Minibinder design against a Pseudonocardia histidine phosphatase family protein

The target is a histidine phosphatase family protein from Pseudonocardia sp., possibly one domain of a longer chain. The site is mostly loops, bordered by helices, and mixes charged residues with a tryptophan and prolines. All structures and binding outcomes here are computed, and none has been measured.

Target sequence: MAHRLLLLRHAKSCWDDPALADHDRPLAKRGRRAAEGVGEHLRDAGLRPGLVICSPSRRTRETLELLSLDGPEVRLEDAVYEASERDLTGVVRGLPEAVESVLLIGHNPAMGDLAARLCGQDRTEAAGRLREKFPTGALAVFETDKTWRDLEPSGTRLVSFRTPRNPDG

Starting binder, 78 residues: MSKEEKELYKAYRKAVKVLEKKAKELKNEELAKYVEIAMRGPENFTPDPEEYLDEEEKEIVYELYAKYREFKKKKKKR

Predicted structure:
């Protein structure tokens, strides 16, 4: 059974109020527009996750809202906030195997680190761009022949990598 | 102050200097707003301003973030 892992870094944050706690920082206006663009891309590409795992921070929750997804189960997962790559891998490896497609919305450096690790030896132009930069609003789509429990670079391939500056990915 | 806390604040001061210099160099108001956030303490740092930074500067910010996470884990109660 093939599994699909979508990795999305939250869109651009707003820094206008220095007194806000980090957890409470909203998206910037351009970040909101970028998140809407990711949502349209998901629909146009037929990428319909059955489960969303989202950091509980305001910026990740606002990113999720603006995707305008219809139908997925949504889990706000504390472990994704301030996660390491290893923490994120653990969250994904703990998923029920019946979940065929999952969208993970989180933060750098963990998101970029996980995405780069899953690329393994991939020498495509997209993998190269991904290793150079995993910016806010970036979406990486992976497919794996492994179970979630056994997720690793071997048997996993990068299907697409989309960023706000290269939205056709 | 513990050794870990001293190392955290050393990394913190270095990262704040990088951001302050970059905000002035670019005359960038958005980044200047982030500097005010960062100056409130190391708990307020994220990699989010990396879009303004070169590779060496990004390494400094990521080093702070890693040290903060290590420091926070050691202080965490069970």
């Amino acid at each position: 059974m093939a599994h699909r892992l979508l990795l999305l870094r939250h869109a651009k944050s707003c820094w206008d109020d220095p007194a806000l706690a980090d957890h409470d920082r909203p998206l910037a206006k351009r970040g909101r527009r970028a998140a809407e663009g990711v949502g349209e891309h998901l629909r146009d590409a037929g990428l319909r996750p059955g489960l969303v795992i989202c950091s509980p921070s305001r910026r990740t929750r606002e990113t999720l809202e603006l995707l305008s997804l219809d139908g997925p189960e949504v889990r706000l997962e504390d472990a994704v906030y301030e996660a390491s790559e290893r923490d994120l891998t653990g969250v994904v490896r703990g998923l029920p195997e019946a979940v065929e497609s999952v969208l993970l919305i989180g933060h750098n450096p963990a998101m970029g680190d996980l995405a780069a690790r899953l690329c393994g030896q991939d020498r495509t132009e997209a993998a190269g761009r991904l290793r150079e930069k995993f910016p806010t609003g970036a979406l990486a789509v992976f497919e794996t022949d492994k179970t979630w429990r056994d997720l690793e670079p071997s048997g996993t391939r990068l299907v697409s990598f989309r960023t706000p500056r290269n939205p056709d990915g | 102050m513990s050794k870990e806390e001293k190392e955290l604040y050393k990394a913190y001061r270095k990262a704040v200097k990088v951001l302050e210099k970059k905000a002035k160099e670019l005359k960038n108001e958005e980044l200047a707003k982030y500097v005010e956030i960062a100056m409130r303490g190391p708990e307020n740092f994220t990699p989010d301003p990396e879009e303004y930074l070169d590779e060496e500067e990004k390494e400094i910010v990521y080093e702070l973030y890693a040290k903060y996470r290590e420091f926070k884990k050691k202080k965490k109660k069970r």

In the starting model, binder helix 2 lies against target Trp15 and Pro18. Helix 3 brings acidic side chains to target Arg9, Arg30 and Arg59, and helix 4 reaches target Pro109, Glu82 and Asp87. Each design mutates the parent, meaning the best binder so far, and is compared with it.

Design 1 makes Glu30Ala and Ile37Val in helix 2, and predicted affinity is far lower. Binder Glu30 forms salt bridges with target Lys12 and Arg30 and rests on Trp15, which alanine only grazes. Binder Ile37 touches target Trp15, Pro18 and Arg25, while the shorter valine keeps only Pro18. Both mutations take side-chain surface away from the tryptophan, so either could be responsible.

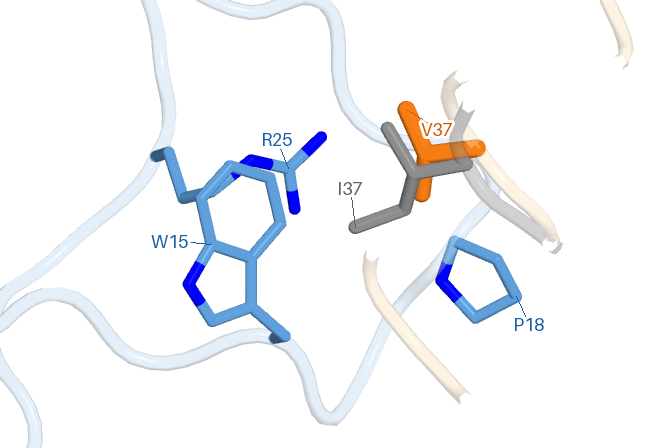
Ile37Val beside target Trp15, Pro18 and Arg25, with the old side chain in gray, the new one in orange and target residues in blue. Throughout, dashed lines are the polar contacts of just the one model drawn; the discussion ignores those that don't recur across predictions.

Design 2, with Tyr52Met in helix 3 and Tyr68Asn in helix 4, scores far below the parent. The binder's Tyr52 lies against target Trp15 and its Tyr68 brushes target Glu82, but neither replacement holds a steady contact. Binder Glu51 also leaves target Arg30 for Lys133 and Pro135, suggesting that the effect spreads beyond the two lost rings.

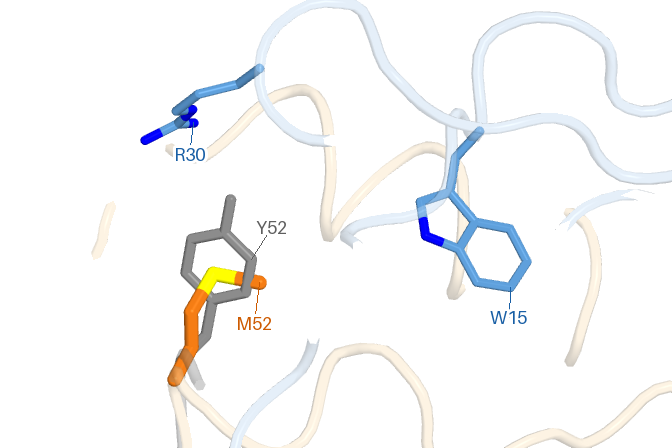
Tyr52Met with target Trp15 and Arg30.

Design 3 combines Glu50Asn in helix 3 with Arg69Gln in helix 4. Predicted affinity is much lower. Binder Glu50 pairs with target Arg9 and hydrogen-bonds to Asn108, and asparagine scarcely reaches either. Binder Arg69 bonds to the backbone of target Glu82, touches Ser84 and pairs with Asp87, whereas glutamine just leans on Glu82. Two salt bridges go together, so their costs cannot be separated.

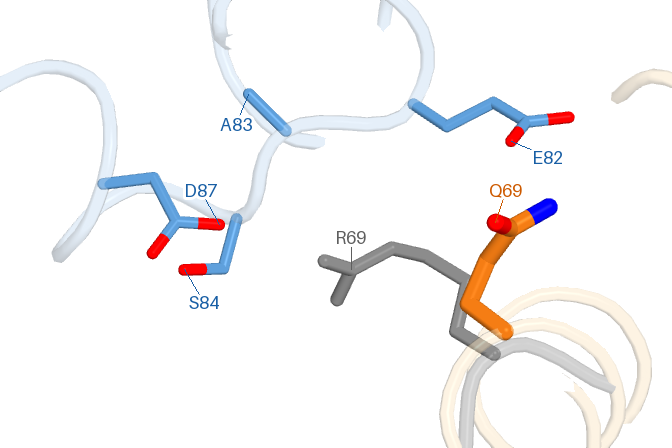
Arg69Gln with target Glu82, Ala83, Ser84 and Asp87.

Lys33Leu in helix 2 and Glu51Leu in helix 3 give design 4, which scores well below the parent. In the parent, binder Lys33 lies along target Trp15 and pairs with Asp16, and binder Glu51 pairs with target Arg30. Leucine can make neither salt bridge, a plausible cause, but the mutant has no reliable modelled placement from which to read contacts.

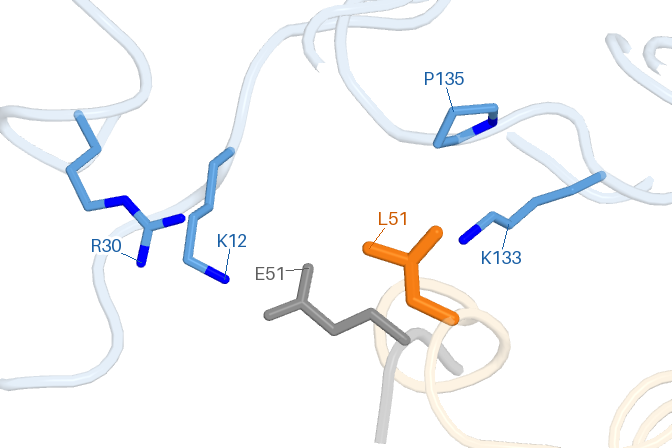
Glu51Leu with target Lys12, Arg30, Lys133 and Pro135.

Design 5 carries Arg69Lys and Lys73Arg in helix 4, and predicted affinity is about unchanged. Binder Lys69 hydrogen-bonds to the backbone of target Glu82 and Ala83 but lacks arginine's salt bridge to Asp87, which therefore seems dispensable. Neither residue at binder position 73 holds a steady contact. The starting binder remains the parent.

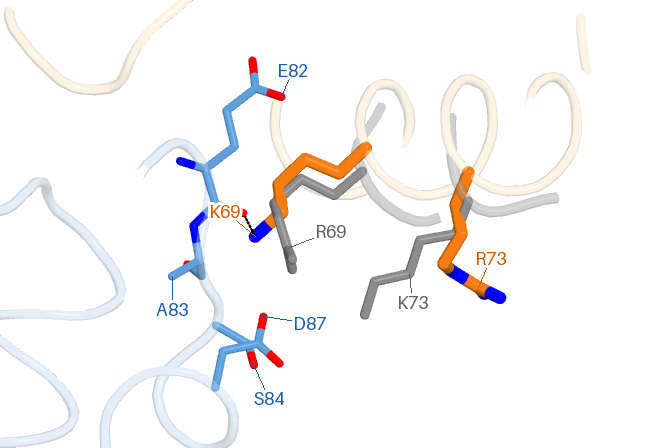
Arg69Lys and Lys73Arg with target Glu82, Ala83, Ser84 and Asp87.

With Tyr34Met and Ile37Ser in helix 2, design 6 scores above the parent. Binder Met34 sits on target Trp15, as the tyrosine does. Binder Ser37 keeps Trp15 and Pro18, gives up Arg25 and adds a hydrogen bond to the Pro18 backbone. Binder Lys33 and Glu36 now reach target Pro18 too, and binder Arg40 bonds to the backbone of target Ala19. The smaller side chains may let the helix settle against this loop, outweighing the salt bridges lost from binder Glu30 to target Arg30 and from binder Asp48 to target Arg9. Both mutations are carried forward in the new parent.

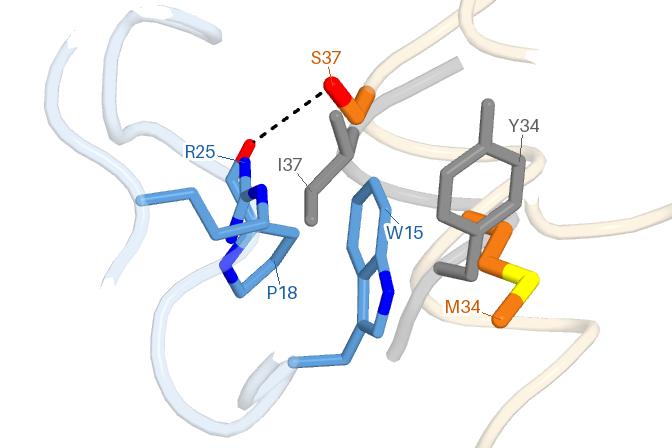
Ile37Ser and Tyr34Met with target Trp15, Pro18 and Arg25.

Design 7 makes Glu30Ala in helix 2 and Asp48Trp in helix 3, and predicted affinity is far lower. In the parent, binder Glu30 pairs with target Lys12 and touches Trp15, while binder Asp48 touches and hydrogen-bonds to Trp15. The mutant's position on the target is too uncertain to interpret. Losing two acids beside a basic patch could explain the result, as could the bulk of the new tryptophan.

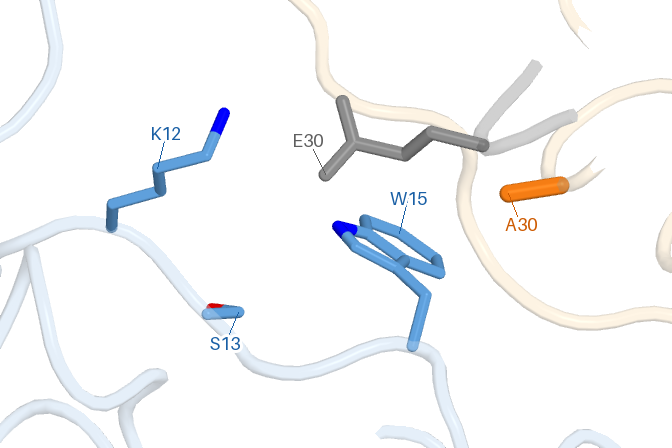
Glu30Ala with target Lys12, Ser13 and Trp15.

Design 8, with Tyr68Arg and Arg69Tyr in helix 4, also scores far below the parent. Binder position 68 loses its faint contact with target Glu82. Binder Arg69 lies on target Ala83 and Ser84 in this parent, whereas tyrosine touches and hydrogen-bonds to Asp87. Binder Pro47 also comes off target Asn108. The rigid ring may fit the Ala83 loop poorly, though it is not tested alone.

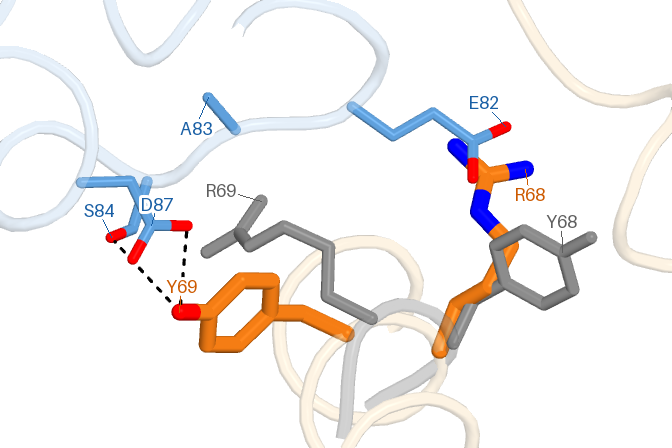
Arg69Tyr and Tyr68Arg with target Glu82, Ala83, Ser84 and Asp87.

Arg40Met in helix 2 and Glu51Ala in helix 3 make design 9, whose predicted affinity is much lower. Binder Arg40 hydrogen-bonds to the backbone of target Pro18, Ala19 and Leu20, despite the nearby positive charge of Arg25. Methionine has no side-chain donor and only brushes target Trp15. Binder Ala51 loses the glutamate's salt bridge to target Lys12. The binder docks differently, suggesting that one or both of these polar anchors help set its orientation.

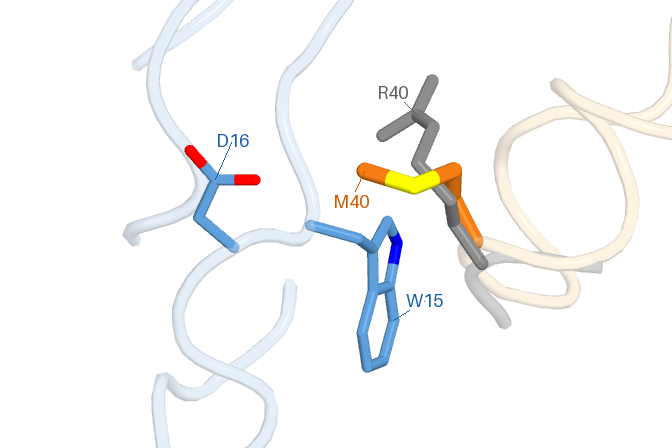
Arg40Met with target Trp15 and Asp16, the old binder superimposed on the new pose.

Design 10 introduces Lys33Arg in helix 2 and Glu50Asp in helix 3 and scores level with the parent. Binder Arg33 keeps target Trp15 and the Asp16 salt bridge, though not Pro18. Binder Asp50 keeps both target Arg9 and Asn108. Charge appears to matter more than exact length at these positions. Design 6 stays the parent.

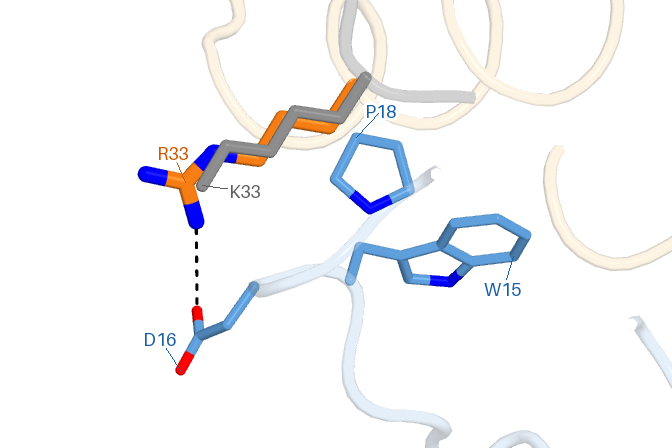
Lys33Arg with target Trp15, Asp16 and Pro18.

In design 11, Glu36Tyr in helix 2 and Arg69Asp in helix 4 leave predicted affinity far lower. Binder Tyr36 keeps the glutamate's contact with target Pro18 and adds Ala19. Binder Asp69 loses target Ala83 and Ser84 and puts a negative charge close to Asp87. That repulsion is the likelier cause, although the tyrosine is not ruled out.

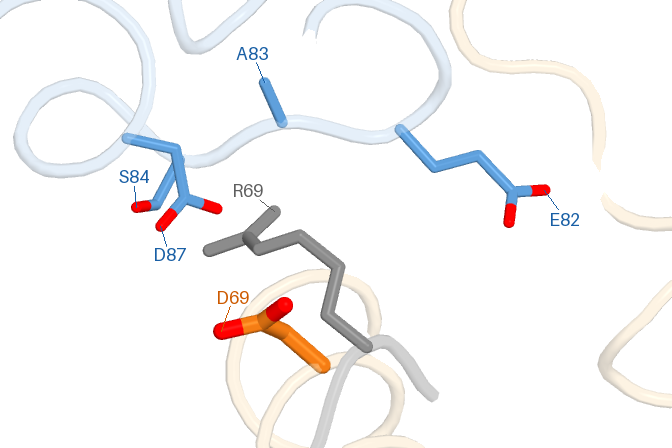
Arg69Asp with target Glu82, Ala83, Ser84 and Asp87.

Design 12 pairs Pro47Ala in helix 3 with Arg69Leu in helix 4, and predicted affinity is higher. Binder Ala47 touches target Asn108 just as proline does. Binder Leu69 keeps target Ala83 and Ser84 and adds Glu82, so a compact nonpolar side chain seems able to serve here without any charge. Binder Asp48 also regains its salt bridge to target Arg9, perhaps because replacing proline relaxes the neighbouring backbone. Either mutation could supply the gain, and both pass into the new parent.

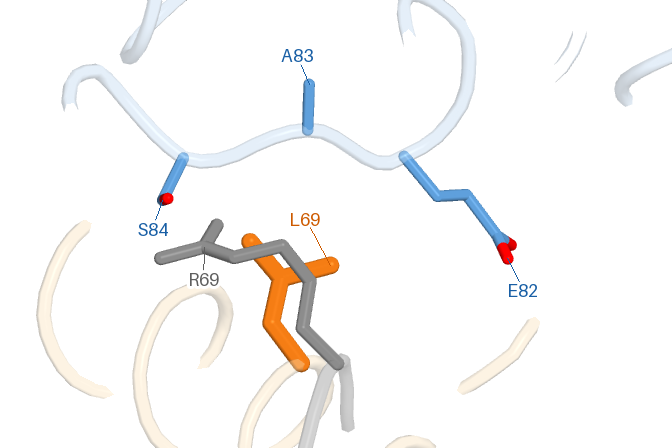
Arg69Leu with target Glu82, Ala83 and Ser84.

Design 13 puts Met34Phe and Ser37His into helix 2 and scores far below the parent. Binder Phe34 still touches target Trp15. Binder His37 keeps serine's contacts and also touches and hydrogen-bonds to target Arg25. These contacts do not explain the drop. Two rings may crowd the helix against the loop, which would fit binder Lys33 losing target Pro18 and binder Asp48 losing its hydrogen bond to target Trp15.

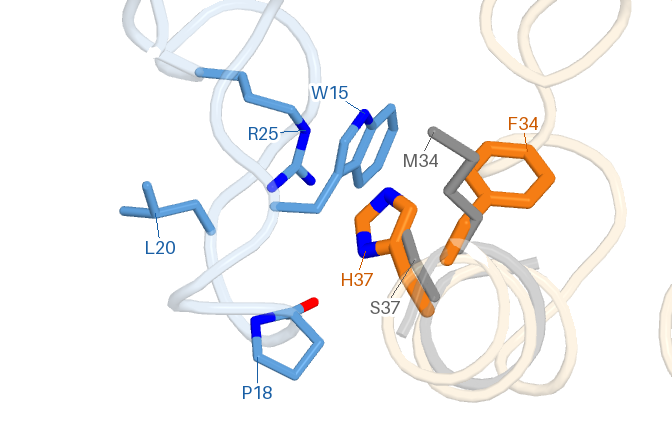
Ser37His and Met34Phe with target Trp15, Pro18, Leu20 and Arg25.

Design 14 has Asp48Glu in helix 3 and Leu69Arg in helix 4, with no clear change in predicted affinity. Binder Asp48 pairs with target Arg9 and hydrogen-bonds to Ser13 and Trp15. The longer glutamate gives up Arg9 and Trp15, lies against target His10, Ser13 and Thr136, and bonds to both the side chain and backbone of Ser13. Binder Arg69 covers the same target residues as leucine. Neither mutation is kept.

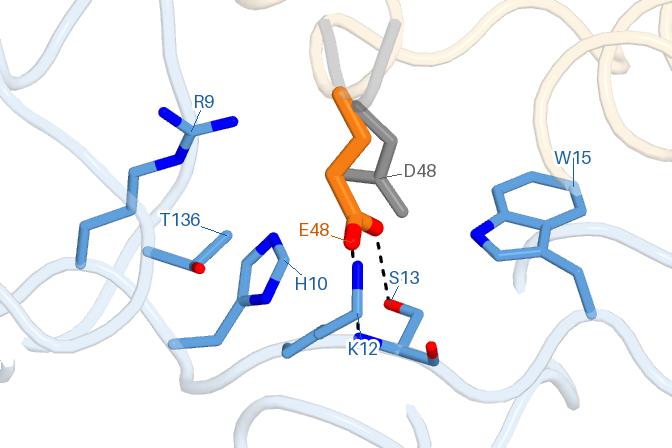
Asp48Glu with target Arg9, His10, Lys12, Ser13, Trp15 and Thr136.

Design 15 combines Asp48Glu with Tyr68Arg in helix 4 and scores about the same as the parent. Binder Glu48 makes the same new contacts, this time still touching target Trp15. Binder Arg68 replaces the tyrosine's contact with target Glu82 by a salt bridge, for no net gain. Its tolerance here points toward Arg69Tyr as the trouble in design 8, although the backgrounds differ. Design 12 remains the parent.

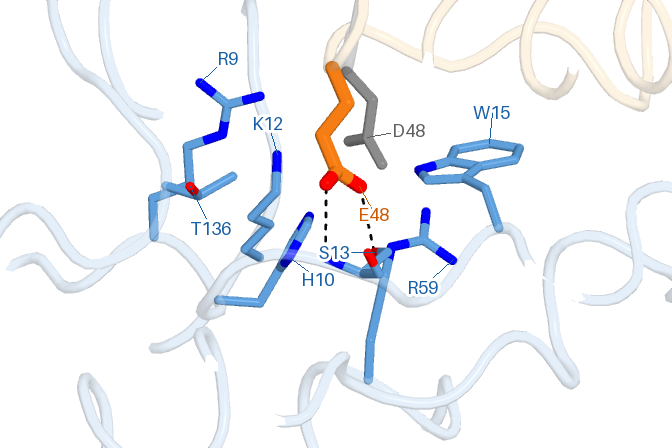
Asp48Glu with target Arg9, His10, Lys12, Ser13, Trp15, Arg59 and Thr136.

Design 16 combines Asp48Glu with Thr46Ser, in the loop before helix 3, and predicted affinity is higher. Binder Thr46 only skims target Trp15, Asp22 and Arg59, while serine settles on Trp15. Binder Glu48 again meets target His10, Ser13, Trp15 and Thr136, with both bonds to Ser13. Since Glu48 brings no net gain with its other partners, the serine or the combination may be what helps, but neither mutation is tested alone. Both are kept.

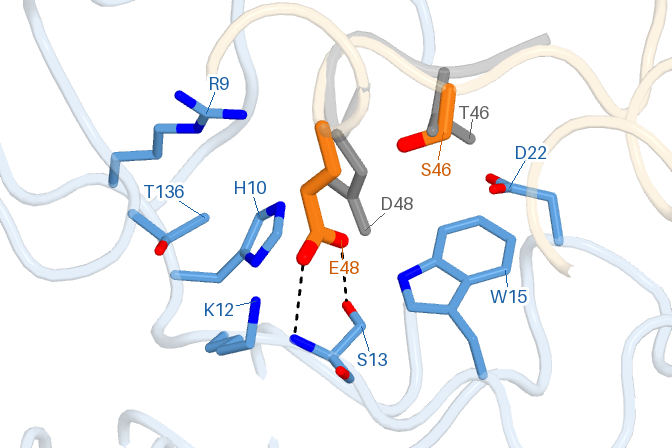
Asp48Glu and Thr46Ser with target Arg9, His10, Lys12, Ser13, Trp15, Asp22 and Thr136.

Design 16 is the best overall, carrying Tyr34Met, Ile37Ser, Thr46Ser, Pro47Ala, Asp48Glu and Arg69Leu. Its predicted affinity is far higher than that of the starting binder, and its interface is modelled with confidence.

Final binder: MSKEEKELYKAYRKAVKVLEKKAKELKNEELAKMVESAMRGPENFSAEPEEYLDEEEKEIVYELYAKYLEFKKKKKKR

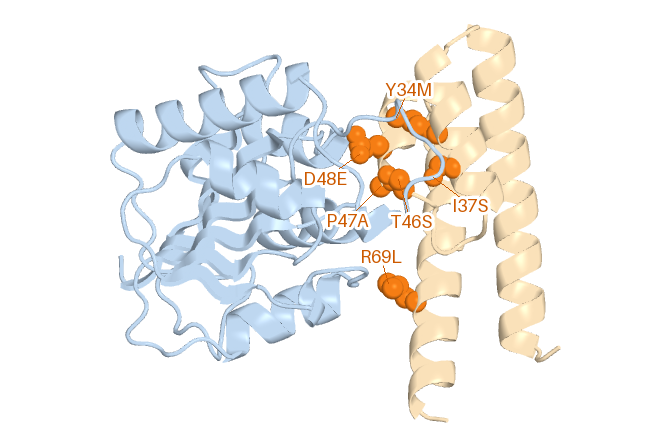
The final complex, with the target in pale blue, the binder in pale orange and side chains that differ from the start as orange spheres.

The predictions favor a binder that surrounds target Trp15 and hydrogen-bonds to the backbone of the Pro18 to Leu20 loop. On the binder, that means flexible methionine at 34, small serines at 37 and 46, arginine at 40, and lysine or arginine at 33 to pair with target Asp16. They also favor acids at binder positions 30 and 51 for target Lys12, at 50 for target Arg9 and Asn108, and at 48, where glutamate bonds to target Ser13. Binder Ala47 rests on target Asn108.

On helix 4, the best model has binder Tyr62 and Tyr65 on target Pro109 and binder Lys72 paired with target Glu82, all untested by mutation, while binder Lys73 pairs with target Asp87. Leucine suits binder position 69, with arginine and lysine tolerated. The predictions argue against aspartate or tyrosine there, rings at both 34 and 37, tryptophan at 48, removing the tyrosines at 52 and 68 together, and neutralizing the charged anchors of helices 2 and 3. Because every design changes two residues, these preferences are inferences from paired mutations.